# Side-chain swaps in a minibinder against D-ribose pyranase

A tyrosine on a loop of D-ribose pyranase from Streptomyces avermitilis marks the site studied here. A proline and an arginine precede it, and glutamates lie on nearby helices. Every structure and outcome below is a model's prediction, so experiments could tell a different story.

Target sequence: MKKAGILNRHLAGALAELGHGHGVLVCDAGMPIPVGPRVVDLAFRAGVPSFAEVLDGLLDELVVEGATAAREVREANPGATALLQTRFPALELVPHEELKSLSANARLIVRTGEARPYANVLLRCGVFF

Starting binder, 63 residues: QTADEIVDELEAENGPMSPAVRARLRDVVQMTLDDGYYEGDPELAVAQYEHTLQDFRALEAAQ

Predicted starting complex, target first:
């Protein structure tokens, strides 16, 4: 059964350009945005759209072979921790400063309106099998 | 502004916190200050700390 898919044409176009090994950062409203990556800013209001709904929408479209988040999420954001651990059993955790550094090399950044901190995940695109 | 001052303001705006919720919220506020998370946007910071407070209260109530 076909899904409706992503309607935002800028996001759909950016996803279509992704290849194996490319990074995609999905981030909360407070995450600093580096110069370099293509940015699709979906934030409308605090909390809208949520990290969860954007992440799940992207996962319906992407083959993901790896995911990295900040260690700080475990203490600061229980909801995001639970979501990330459920979606990514092999989730890698690094200090937030390292996540910011790694994110500068992402091909695409998708900024959400998420209002809680440390709701950030760097996805590594896999191959279609 | 210190983490304690921020938490005091949040308590004044949102009502009393249990000692456990206050301590946990204070730790998160300090973490975000240390990381420069909301530099230049203090109104975003307050809104996001209030959502975090709501989460910690809900978790305590569920225990």
């Amino acid at each position: 059964m076909k899904k409706a898919g992503i309607l935002n044409r800028h996001l759909a176009g950016a996803l279509a350009e992704l290849g194996h090994g490319h990074g995609v950062l999905v981030c909360d409203a407070g995450m600093p945005i580096p110069v370099g990556p293509r940015v699709v800013d979906l934030a409308f209001r605090a909390g809208v759209p949520s990290f969860a709904e954007v992440l799940d929408g992207l996962l319906d479209e992407l083959v993901v072979e790896g995911a990295t988040a900040a260690r700080e999420v475990r203490e600061a954001n229980p909801g995001a921790t639970a979501l990330l651990q459920t979606r990514f059993p092999a989730l890698e955790l690094v200090p937030h400063e390292e996540l910011k550094s790694l994110s500068a090399n992402a091909r695409l950044i998708v900024r959400t309106g998420e209002a809680r901190p440390y709701a950030n995940v760097l996805l590594r695109c896999g191959v279609f099998f | 502004q210190t983490a304690d001052e921020i938490v005091d303001e949040l308590e004044a705006e949102n009502g009393p916190m249990s000692p456990a919720v206050r301590a946990r919220l204070r730790d998160v506020v300090q973490m975000t200050l240390d990381d420069g998370y909301y530099e230049g946007d203090p109104e975003l910071a307050v809104a996001q700390y209030e959502h975090t407070l709501q989460d910690f209260r809900a978790l305590e109530a569920a225990q």

That tyrosine, target Y118, meets the binder's second helix and the loop after it, while the third helix runs past target R116 and P78. Each mutant makes one swap in the incumbent, the best design so far, and is judged against it.

## 1. D55N

Binder D55, in helix 3, rests against target R116 and forms a salt bridge with it. With asparagine here, predicted affinity falls, and the starting design stays the incumbent.

N55 still touches the arginine, but the bridge is gone, and binder H51 loses its R116 contact too. Asparagine is nearly the same shape as aspartate, so the missing charge is the likely cause.

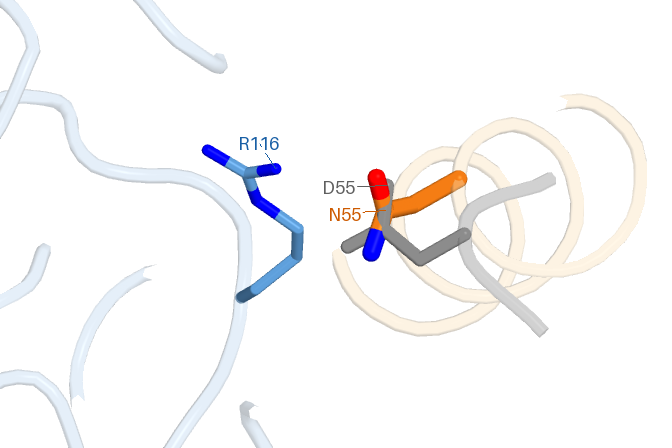
D55N beside target R116, with the old side chain in gray, the new one in orange and the target in blue. Only one of the repeated predictions is pictured each time, with dashes for its possible hydrogen bonds; the description keeps to bonds found in a majority of the models.

## 2. L44H

Binder L44, also in helix 3, lies against target A29. The histidine mutant comes out far ahead in the prediction and becomes the incumbent.

H44 makes no consistent contact with the target in this model, so the contacts leave the gain unexplained.

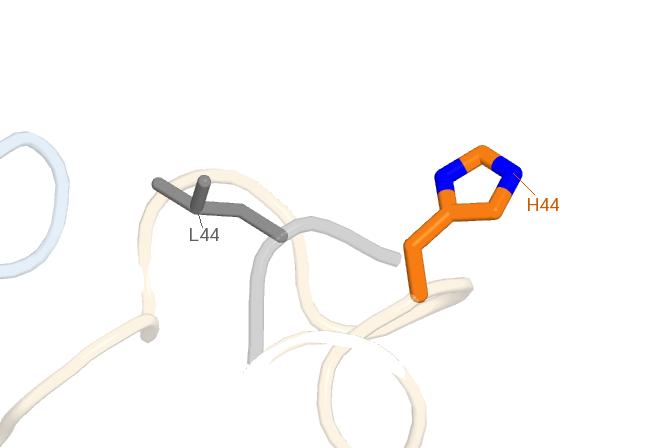
L44H, with the old binder overlaid on the new pose and no target residue near enough to draw.

## 3. M31I

In helix 2, binder M31 touches target E72, E75 and Y118, with a backbone hydrogen bond to the tyrosine. Predicted affinity decreases with isoleucine, so methionine stays.

I31 keeps the hydrogen bond and the contacts with E72 and Y118, but misses E75. A shorter, branched side chain probably cannot span the same surface.

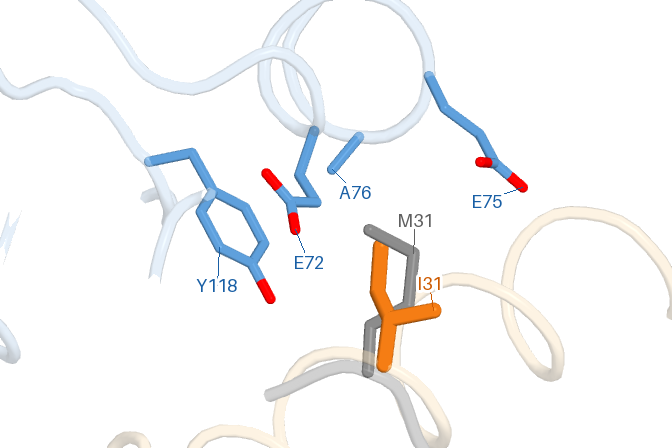
M31I among target E72, E75, A76 and Y118.

## 4. D55E

This swap lengthens binder D55, the salt-bridge partner of target R116, by one carbon. Predicted affinity is about level, and the incumbent stands.

E55 preserves the bridge, gives up close packing with the arginine, touches target P78 and hydrogen-bonds to the backbone of target G79. Set beside D55N, this suggests that charge matters more than length.

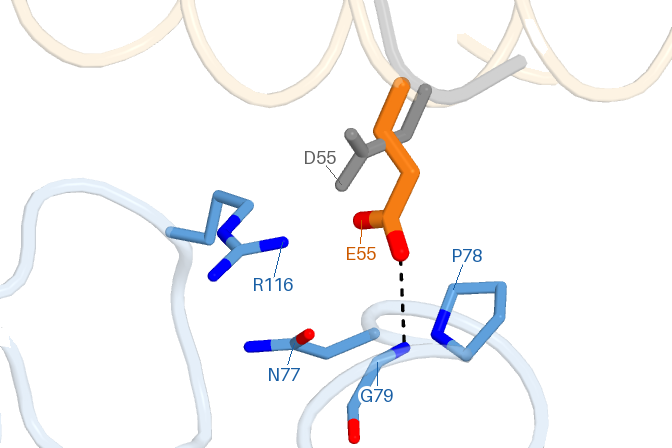
D55E with target N77, P78, G79 and R116.

## 5. F56L

Binder F56, in helix 3, leans on target P78. The leucine mutant comes out behind in the prediction and is dropped.

L56 has no lasting hold on the target, and other contacts fade, including the packing of binder M31 against target Y118. Aromatic rings pair well with proline, and this pairing may steady the wider interface.

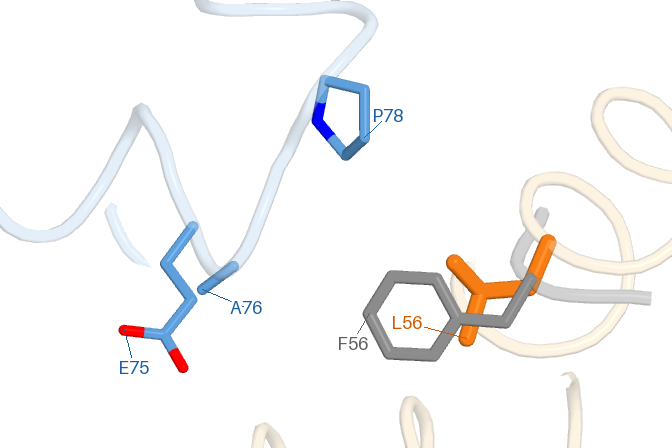
F56L near target E75, A76 and P78.

## 6. D35P

Binder D35, in helix 2, touches target H96 and Y118, hydrogen-bonds to Y118 and has a backbone hydrogen bond with target K100. It also sits near the like charges of target E72 and E97. With proline, predicted affinity falls steeply, and aspartate is retained.

P35 only grazes E97, K100 and Y118. Proline cannot replace the carboxylate's hydrogen bonding and tends to distort helices, costs that probably outweigh any relief from repulsion.

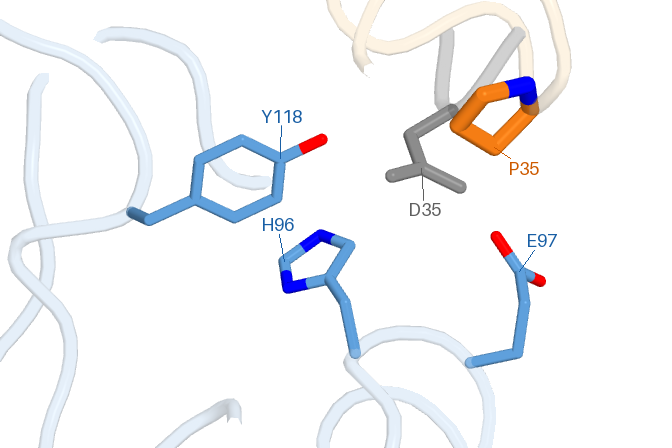
D35P beside target H96, E97 and Y118.

## 7. Q48G

In the incumbent, binder Q48 of helix 3 just brushes target A115. Predicted affinity rises with glycine, giving a new incumbent that carries H44 and G48.

G48 lightly touches target A115 and R116. Elsewhere, binder M31 gains contact with target A76, while binder D35 and Y37 shed some contacts. Removing the side chain may let the helices settle differently against the target.

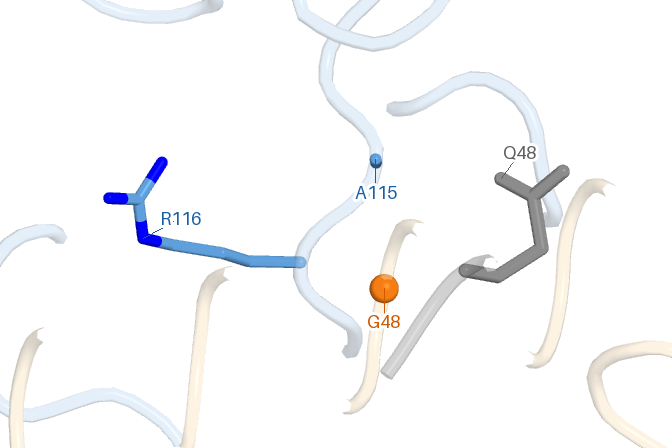
Q48G next to target A115 and R116.

## 8. H51F

Binder H51, in helix 3, lies against target R116. Phenylalanine puts the mutant far behind in the prediction, so histidine stays.

F51 finds no stable partner, and binder D55 loses its packing against R116. A wholly nonpolar ring may be a poor neighbor for this charged pair.

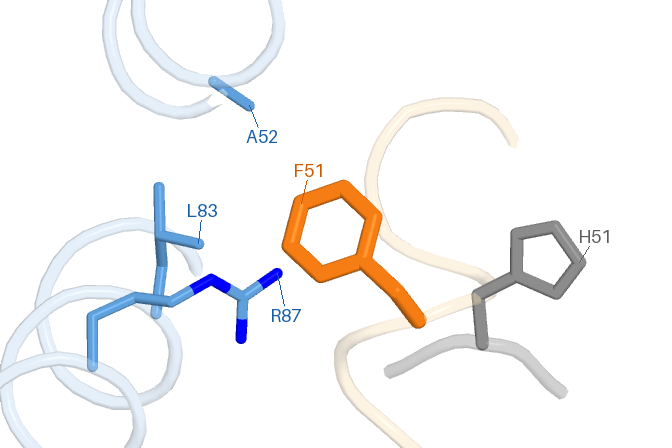
H51F, with the old binder overlaid on the new pose and target A52, L83 and R87 drawn.

## 9. D27A

Binder D27, in helix 2, places its negative charge near that of target E75. Alanine leaves predicted affinity essentially unchanged and is not carried forward.

A27 removes the like-charge pairing but only skims E75. The repulsion may be weak to begin with, as is common when water screens surface charges.

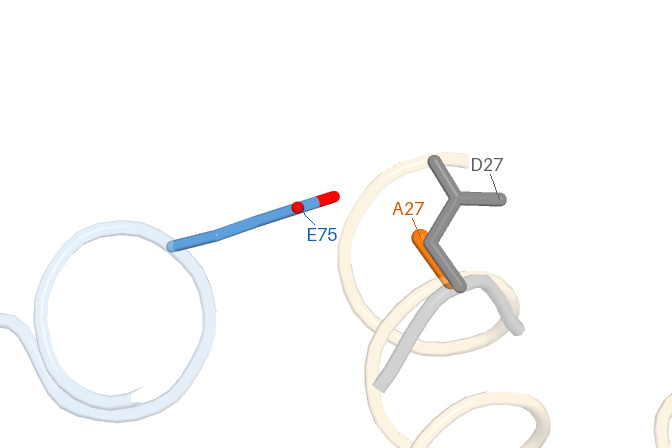
D27A opposite target E75.

## 10. V28K

Binder V28, in helix 2, nestles against target A76. Predicted affinity decreases sharply with lysine, and the incumbent holds.

K28 still touches A76 and adds a salt bridge to target E75, but binder M31 loses its contact with that glutamate. A long, charged side chain probably fits poorly where a compact hydrophobic one sits. A new salt bridge does not guarantee a net gain.

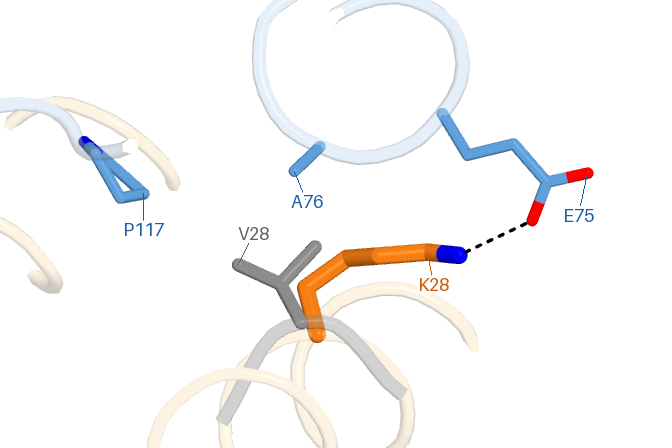
V28K with target E75, A76 and P117.

## 11. H51Q

Binder H51, which rests on target R116, now becomes glutamine. The prediction is roughly a tie, so H51 remains.

Q51 keeps the arginine contact and adds a hydrogen bond to it, while binder M31 loses touch with target A76. Glutamine is tolerated where phenylalanine is not, which suggests a preference for polar side chains that stay with R116.

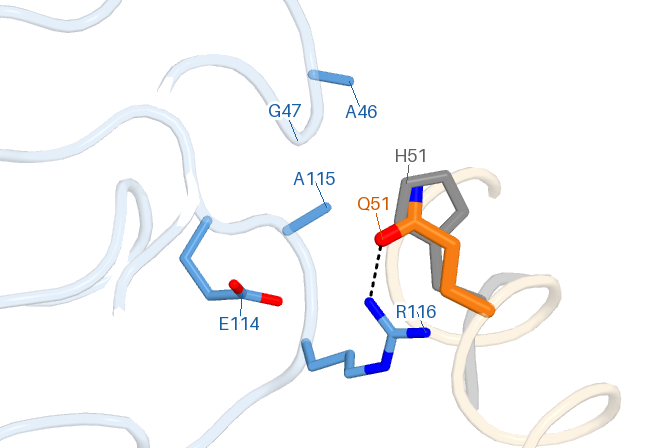
H51Q near target A46, G47, E114, A115 and R116.

## 12. D55G

Glycine removes the side chain of binder D55, which touches and pairs with target R116. This mutant comes out behind in the prediction and is set aside.

G55 no longer engages the target, although binder H51 picks up target A115. Both neutral replacements lose ground while glutamate holds level, again pointing to the negative charge.

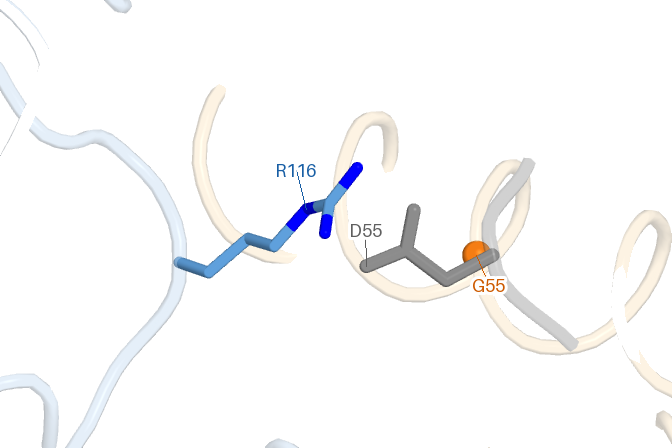
D55G beside target R116.

## 13. V29I

Binder V29, in helix 2, has no regular contact with the target. With isoleucine, predicted affinity hardly moves, and valine is kept.

I29 also stays clear of the target, so the extra carbon presumably has little to act on.

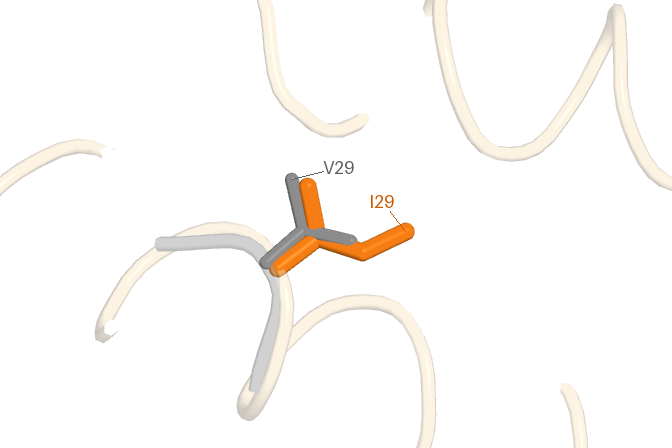
V29I, with no target residue within drawing distance.

## 14. Y37Q

Binder Y37, in the loop after helix 2, hydrogen-bonds to target D28, N120 and the backbone of Y118. It also fits against target D28, G30, H96, P117 and Y118. Predicted affinity falls a long way with glutamine, and the swap is discarded.

Q37 makes only glancing contact with target P78 and R116, and the binder shifts on the target. Glutamine can form hydrogen bonds, but apparently lacks the reach and broad ring needed to anchor this pose.

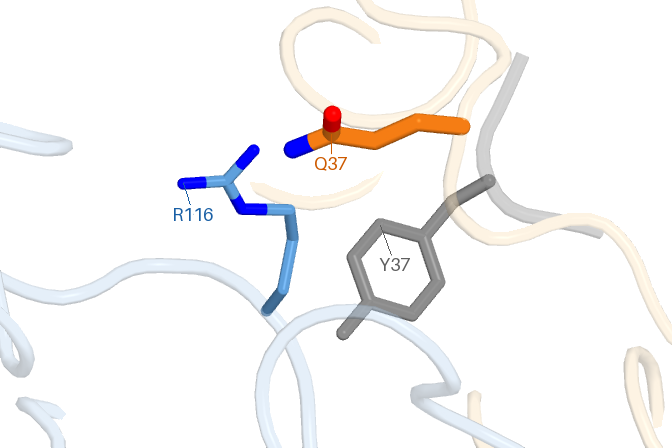
Y37Q, with the old binder overlaid on the new pose and target R116 drawn.

## 15. G48K

Binder G48 sits at the edge of contact with target A115 and R116. Predicted affinity decreases when it becomes lysine, so glycine stays.

K48 merely brushes A115. Contacts elsewhere return to the pattern seen with glutamine, including the loss of binder M31 from target A76. Long side chains here seem to hinder the seating that glycine allows.

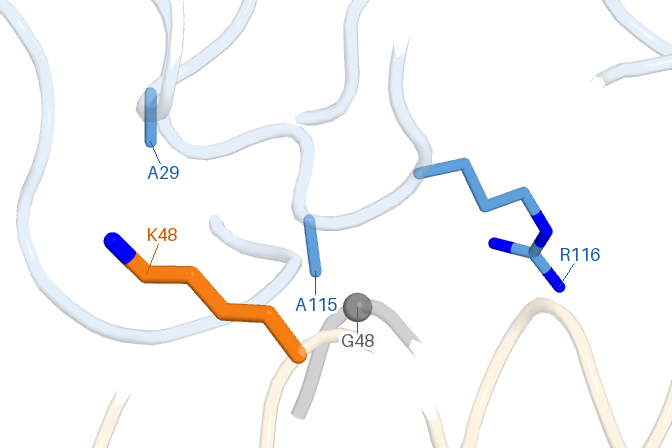
G48K with target A29, A115 and R116.

## 16. H44L

In the current incumbent, binder H44 touches target A29 and A115. Restoring leucine increases predicted affinity, and this mutant takes over.

L44 touches the same alanines, whose methyl groups plausibly suit a hydrophobic partner. Yet histidine is strongly favored when binder position 48 is glutamine. The preference at 44 therefore seems to depend on its neighbor one helical turn away, though the contacts do not show why.

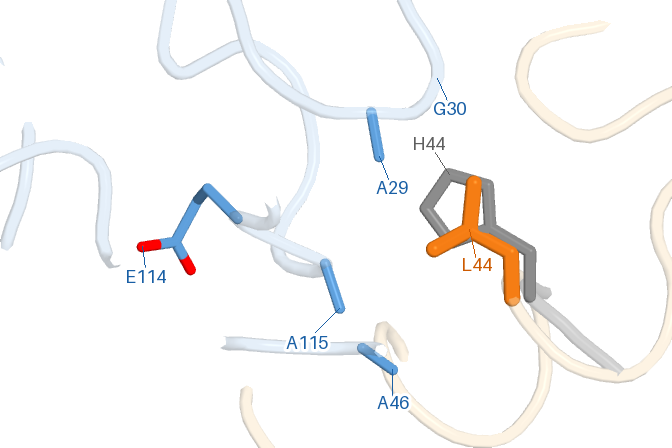
H44L among target A29, G30, A46, E114 and A115.

## What this target wants from a binder

The best design overall: QTADEIVDELEAENGPMSPAVRARLRDVVQMTLDDGYYEGDPELAVAGYEHTLQDFRALEAAQ

With position 44 back to leucine, it differs from the start only by Q48G. It comes out far ahead of the start in the prediction, and its interface is modelled with confidence.

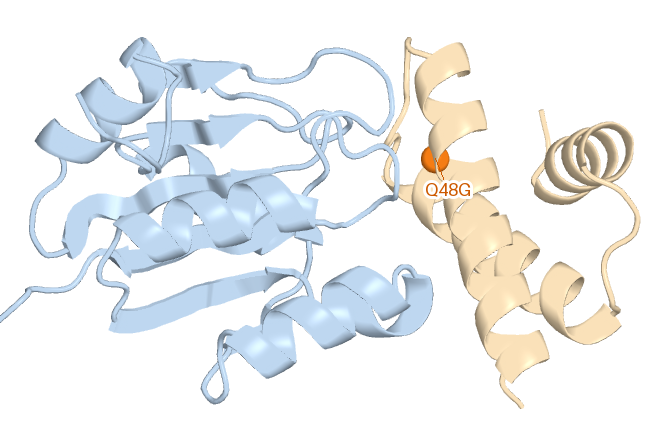
The final complex, with the target in pale blue, the binder in pale orange and the changed position, Q48G, marked by orange spheres.

The predictions favor a tyrosine at binder position 37, reaching target D28, N120 and the loop around Y118. Along helix 2, they favor a compact hydrophobic valine at 28 against target A76, a flexible methionine at 31, and an aspartate at 35 that hydrogen-bonds to target Y118.

Along helix 3, they favor a polar histidine or glutamine at 51 and an acidic residue at 55, both facing target R116, with an aromatic ring at 56 against target P78. Glycine does best of the residues tried at 48, and alongside it leucine is preferred to histidine at 44. The swaps tried at binder positions 27 and 29 make little difference.

The largest predicted penalties come from glutamine at 37, proline at 35, lysine at 28 and phenylalanine at 51. The predictions also argue against neutralizing 55, using a smaller side chain at 56 or a shorter, branched one at 31, and placing a long one at 48.